# Designing a nanobody against an acyl carrier protein

The target was an acyl carrier protein from the Terrabacteria group.

Target sequence: MDYALAIKSFLEDRFLVTFDEYITEDTDLFKAGVIESKGYLNILKFLQEDLDIEMTDEDLFLNVFVSLSSIIDFIEAKKVNS

Starting nanobody, numbered sequentially along the chain: EVQLVESGGGLVQPGGSLTLSCAASGFTFSSWGMAWYRQAPGKKRELVAGIAFIGITGYMDSVKGRFTISRDNAKNSVYLQMNSLRAEDTAVYYCARKQSPSGTASQDNLSWGQGTLVTVSS

Here is the predicted structure of the unmutated complex.
């Protein structure tokens, strides 16, 4: 499964964004106003339920999942360890 | 430079209460999740409570209903209200933040304060 494409497509469809020169994969989507608290919870649910990414309590509280790149980096770190 | 400074520890009797504080500096506090960990002598450091940057909280089972984590972004501070303290709560308590946005939140990837000692004894 191409997790990077899956999460990118989810973000574009859910939050009605297109990643481009203005909203990049490094853009903080929360500060940009694209994501709010419910949207963040939907991202967590997608990672756990649709992508089967195992998340510890530390991951849930301490991770900063506000850009496409940070989410991809997290997924890749989990895949290397699994 | 990221700095985390815990305070508020002390000696307290069982059933008592303490409020721990963690003063943060060197980063945009409101953009980061924070957690309290504790380490008793001879034990591994363990997560006690966490608070995400969006304000969602969680607790280890043994402290649920007794401890409350909160944050004040205007004061760059996170707090742990500890009620109904027990002898097994005796430990050094640490405030923590992830070192960077990348990777997982394993303990090797956290920044730590120096800790504050809580002793619960008759």

Nothing was measured at the bench: all structures and outcomes here are computed predictions.

1. The predicted affinity conferred by S31Q, K98L and S102H fell far below that of the starting design, the initial baseline. The binder's Lys98 had rested against target Leu62 and hydrogen-bonded to Asn63, while both serines only grazed the target. The variant could not be placed reliably. Losing the lysine was a plausible cause, though untested alone.

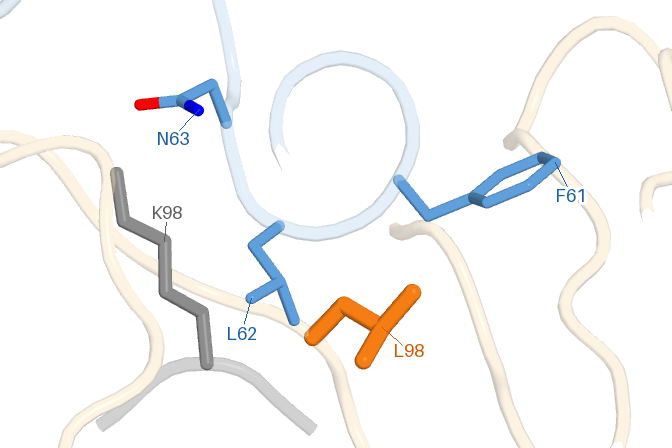
K98L near target Phe61, Leu62 and Asn63, with the old side chain gray, the new one orange and target residues blue. Each close-up shows one of several predicted models, with close polar atoms joined by dashes; some don't hold up in repeat predictions, and the text doesn't count them.

2. For K98A, T104H and A105Y, the model reported severely impaired binding. Besides removing Lys98, these mutations enlarged two closely seated binder residues: Thr104, against target Phe74, Ala77 and Lys78, and Ala105, against Glu58 and Leu62. No dependable complex emerged, perhaps because the new rings lacked room.

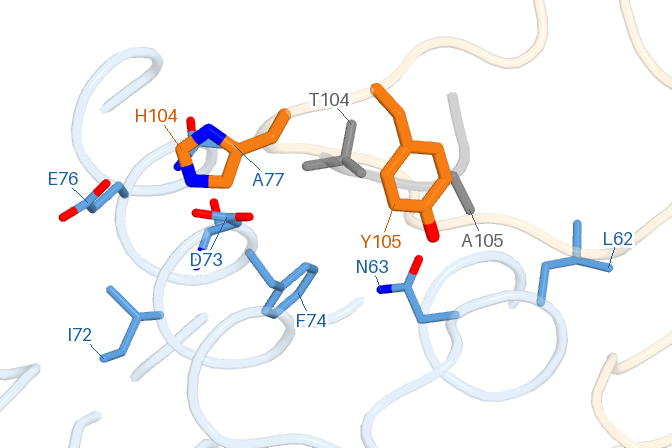
A105Y and T104H overlaid on the baseline pose, near target Leu62, Asp73 and Phe74.

3. With I51F and S102R, binding was expected to increase over the baseline. Binder position 51 only brushed target Phe61 either way. Arg102, however, turned serine's marginal contact into salt bridges with target Asp26 and Asp73 and a hydrogen bond to Ser69. A long, positive side chain reaching acidic partners was the likelier explanation. Both mutations entered the baseline.

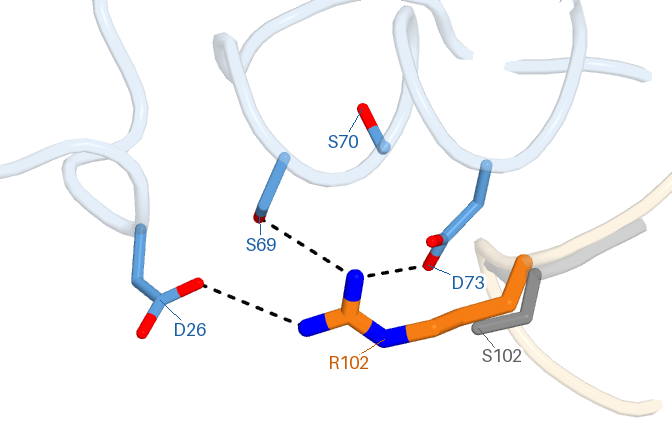
S102R with target Asp26, Ser69 and Asp73.

4. Were G58Y adopted, the target would be held far more weakly, according to the prediction. The tyrosine met target Asp57 and Phe61, but the binder's Leu47 lost Asp57 and its Tyr37 lost Leu62. Putting a ring where glycine had left space apparently displaced neighboring contacts.

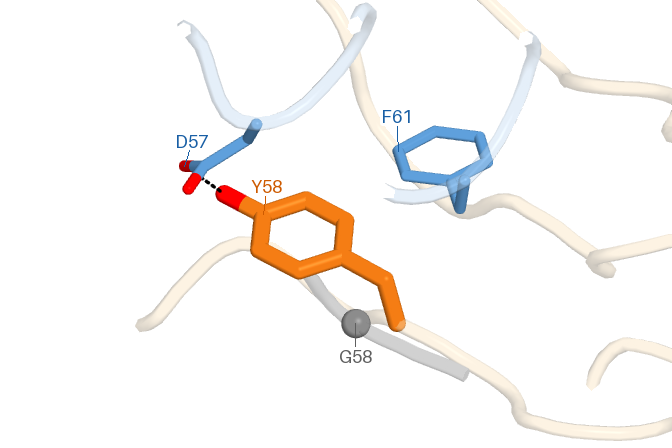
G58Y beside target Asp57 and Phe61.

5. The computed call for F53L, G58D and R102S was that binding went sharply down. The binder's Phe53 had spanned target Phe30, Tyr40, Val64 and Val66, whereas leucine reached only Phe30. Ser102 hydrogen-bonded to target Asp73 but could not form salt bridges, and Asp58 pressed a charge against the target's nonpolar Phe61. Any of these could have hurt.

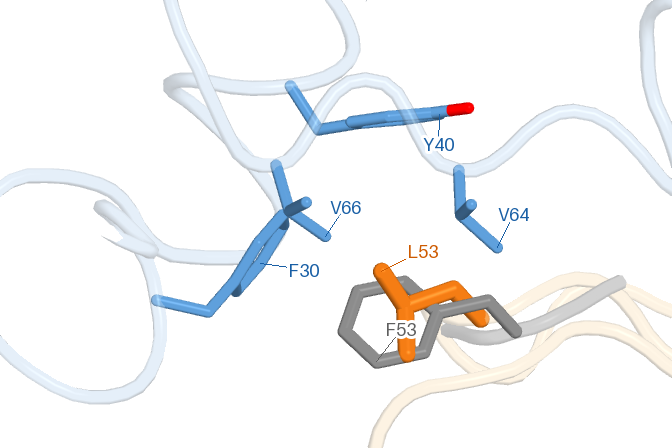
F53L among target Phe30, Tyr40, Val64 and Val66.

6. The modelled affinity with M34V, F51H and K98V trailed the baseline's by a wide margin, and no trustworthy pose was found. The binder's Met34 and Phe51 had hardly met the target, while Lys98 had lain along target Leu62 and Asn63. Valine may have been too short to replace it, or the other mutations may have unsettled the nanobody's loops.

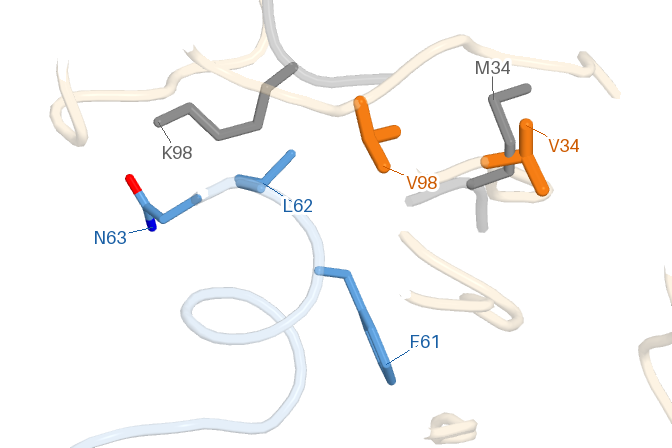
K98V and M34V near target Phe61, Leu62 and Asn63.

7. Model output for F51Y, T57H and G58R showed greatly impaired binding. On the binder, Tyr51 stayed peripheral, His57 made no lasting contact, and Arg58 leaned on target Phe61. As with G58Y, binder Tyr37 lost target Leu62, again suggesting that a large residue at 58 disturbed its surroundings.

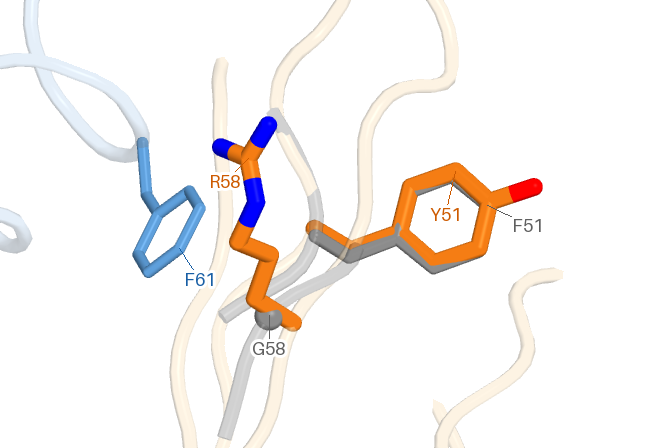
G58R and F51Y with target Phe61.

8. Once I56F was introduced, binding was expected to rise above the baseline. Isoleucine had only skimmed target Leu41 and Phe61, but phenylalanine nestled among Leu41, Leu44, Leu60 and Phe61 without costing contacts elsewhere. The ring seemed to fill a hydrophobic patch that the smaller side chain had left open. It was carried forward.

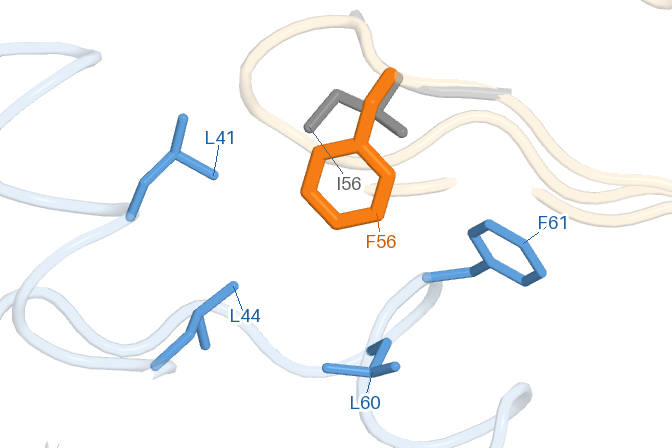
I56F among target Leu41, Leu44, Leu60 and Phe61.

9. Adopting F51I, T57Q and P101R was predicted to tighten the hold on the target. Binder positions 51 and 57 remained at the fringe of target Phe61, while Arg101 gained a contact with target Val64 that proline had lacked. That packing, or the backbone freedom gained by removing proline, may have outweighed binder Ala52 slipping off Phe61. All three mutations joined the baseline, restoring the original Ile51.

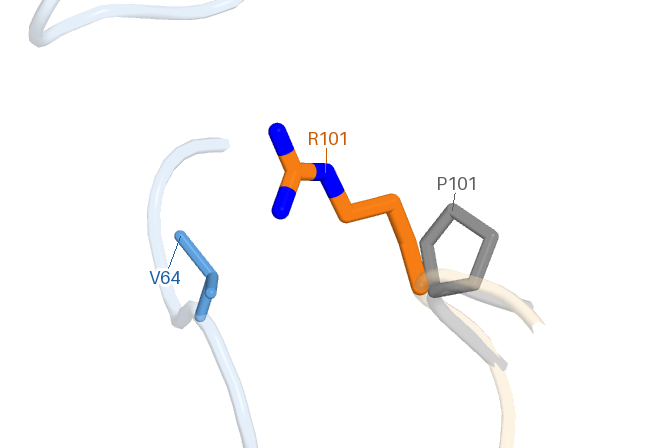
P101R beside target Val64.

10. The call for R101Y was that predicted binding stayed about flat. Tyrosine kept the contact with target Val64 and added Val66. This suggested that position 101 needed no positive charge, since either side chain could offer nonpolar surface to valine. The baseline kept arginine.

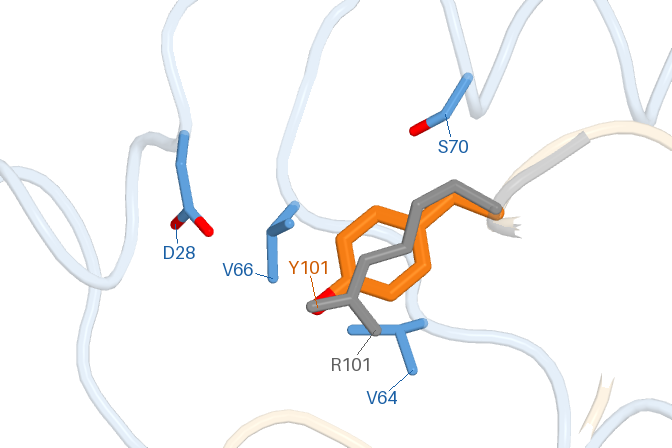
R101Y near target Asp28, Val64, Val66 and Ser70.

11. The affinity computed for G58V, K98L and T104F lay far below the baseline's. Leu98 still touched target Leu62 and Asn63, and Phe104 extended its reach to target Ala77 and Asn81. However, Val58 moved against target Asp57 as binder Leu47 lost it, and binder Gly103 lost its backbone hydrogen bond to Asp73. The added hydrophobic bulk seemed a poor trade for the existing fit.

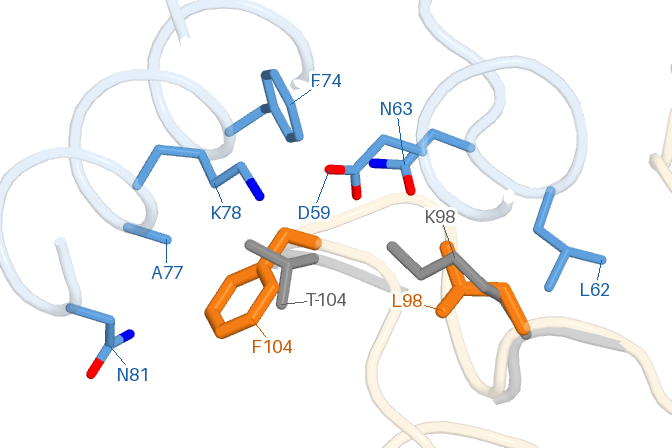
T104F and K98L with target Leu62, Asn63, Phe74 and Lys78.

12. For A52N, F56Y and A105S, the model returned much poorer binding. Ser105 added hydrogen bonding to the backbone of target Glu58, and Asn52 met target Phe61. Tyr56, though, retained only Leu41 of the target patch that phenylalanine had filled. Burying an unpartnered hydroxyl is costly, which made F56Y a reasonable suspect.

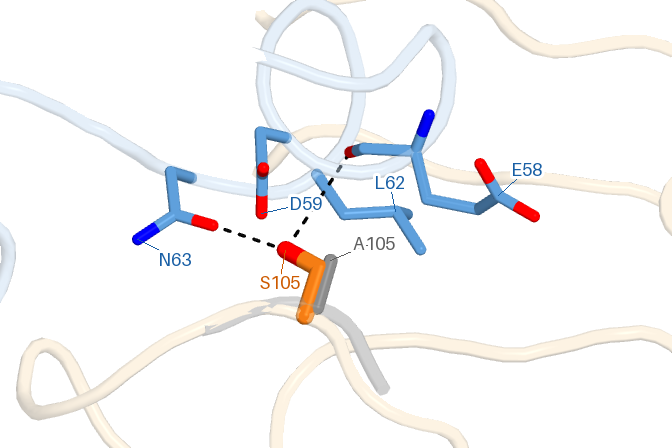
A105S with target Glu58, Asp59, Leu62 and Asn63.

13. With G33M and R102H in place, binding was expected to drop steeply from the baseline. Methionine spread over target Tyr40 and the stretch from Phe61 to Val64, but the binder's Phe53, Ile54 and Phe56 lost Tyr40, Leu41 and Leu44, respectively, as if wedged away. His102 also exchanged the salt bridge to target Asp73 for a hydrogen bond.

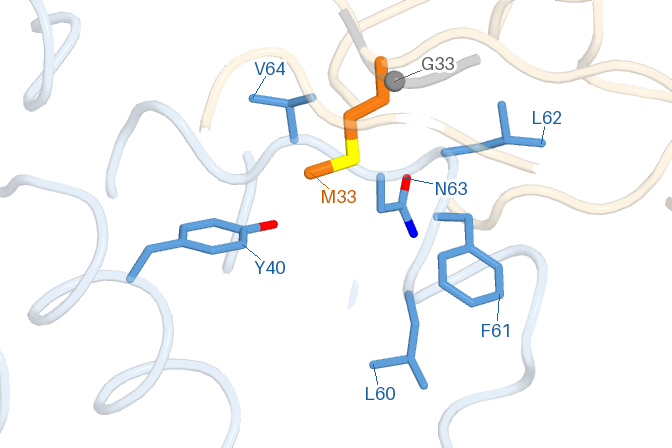
G33M near target Tyr40, Phe61, Leu62 and Val64.

14. Had G50L and K98S been adopted, the modelled grip on the target would have been far weaker. Leu50 reached target Asp57, Phe61 and Leu62, seemingly at the expense of binder Leu47, which lost Asp57, Glu58 and Phe61. The short Ser98 meanwhile gave up nearly all of lysine's contact with the target.

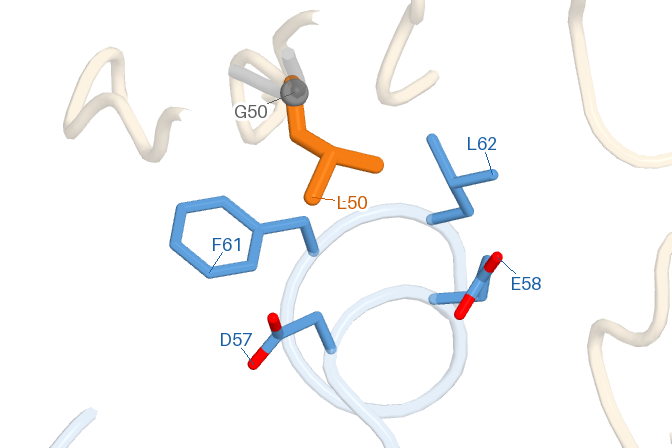
G50L with target Asp57, Glu58, Phe61 and Leu62.

15. The model's call for Q57T was essentially unchanged binding. Glutamine and threonine both just skirted target Phe61, and the baseline kept glutamine. Because this mutation reversed part of variant 9, it implied that T57Q had contributed little to that gain.

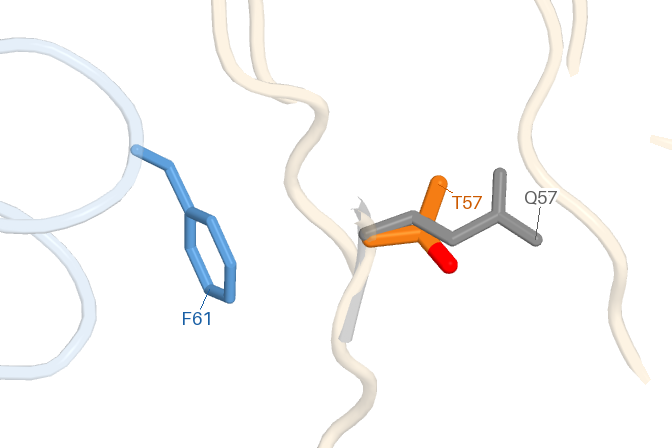
Q57T beside target Phe61.

16. The predicted affinity conferred by G50R, R102I and L110K lagged far behind the baseline's, and the binding position became uncertain. Isoleucine could not replace the salt bridge to target Asp73. The other mutations put positive charges where the binder had faced the target's hydrophobic Phe61 and Leu62, so each was a plausible mismatch.

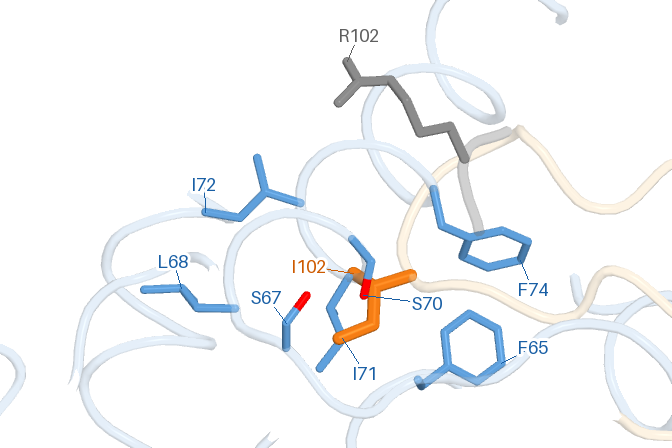
R102I overlaid on the baseline pose, near target Ser70, Ile71 and Phe74.

17. Model output for A35V indicated impaired binding. Valine kept target Leu62 and added Phe61, and binder Tyr37 gained a hydrogen bond to Glu58, while binder Ile54 lost Ser37. The contacts did not clearly explain the decline, and alanine stayed.

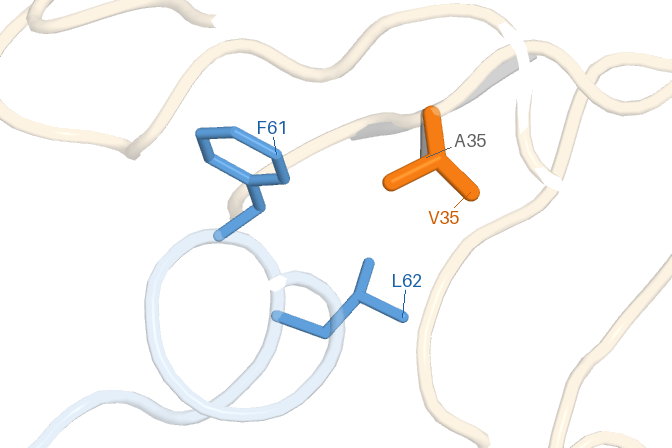
A35V beside target Phe61 and Leu62.

18. Once A52Y, Q57W and K98M were introduced, binding was expected to fall far below the baseline. Two binder positions at the edge of target Phe61 received large rings, and the lysine beside target Leu62 and Asn63 gave way to an uncharged residue. Crowding was possible, but without a credible pose the cause remained open.

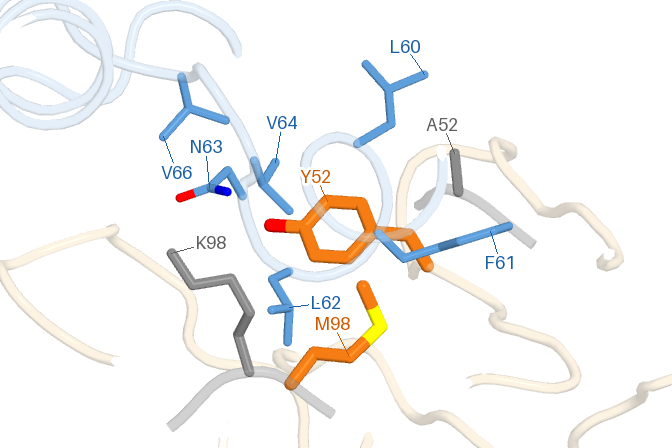
K98M and A52Y near target Leu60, Phe61, Leu62 and Asn63.

The best design overall was variant 9, which differed from the start by I56F, T57Q, P101R and S102R. It was predicted to bind far better than the starting nanobody, with a confidently modelled interface.

Final sequence: EVQLVESGGGLVQPGGSLTLSCAASGFTFSSWGMAWYRQAPGKKRELVAGIAFIGFQGYMDSVKGRFTISRDNAKNSVYLQMNSLRAEDTAVYYCARKQSRRGTASQDNLSWGQGTLVTVSS

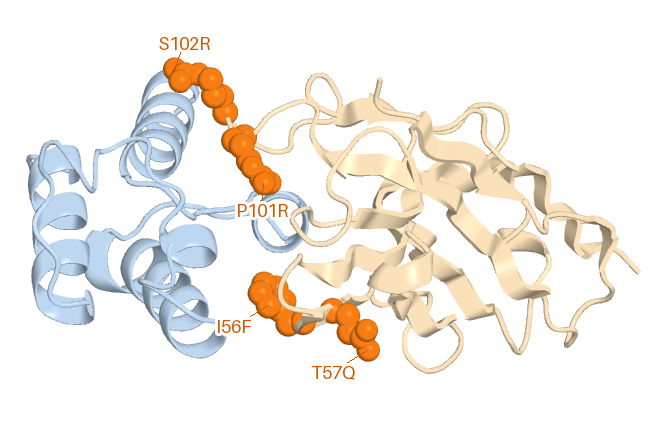
The final complex, with the target pale blue, the binder pale orange and side chains that differ from the start as orange spheres.

Against this target, the predictions favored a hydrophobic CDR2 loop. The binder's Phe53 and Ile54 covered the area around target Phe30 and Tyr40, and its Phe56 filled the patch formed by Leu41, Leu44, Leu60 and Phe61. That last ring had the clearest support, because it was tested alone.

In the binder's CDR3 loop, they favored arginine at 102 facing target Asp73, and a sizable residue at 101, arginine or tyrosine, against Val64. The binder's small Gly103 and Ala105 supplied backbone hydrogen bonds, Thr104 met target Phe74 and Lys78, and Lys98, Leu110 and nearby Ala35 gathered around target Leu62. Every variant lacking Lys98 fared badly, although each carried other mutations too.

The predictions disfavored enlarging the binder's Ala35 or Gly58 and, on evidence from combined mutations, enlarging Gly33, Gly50 or Ala52 or making position 56 polar. Extra bulk often gained contacts while removing others, notably those of framework Leu47 with the target. Larger side chains did best where they reached a chemically suitable surface and left the surrounding fit largely intact.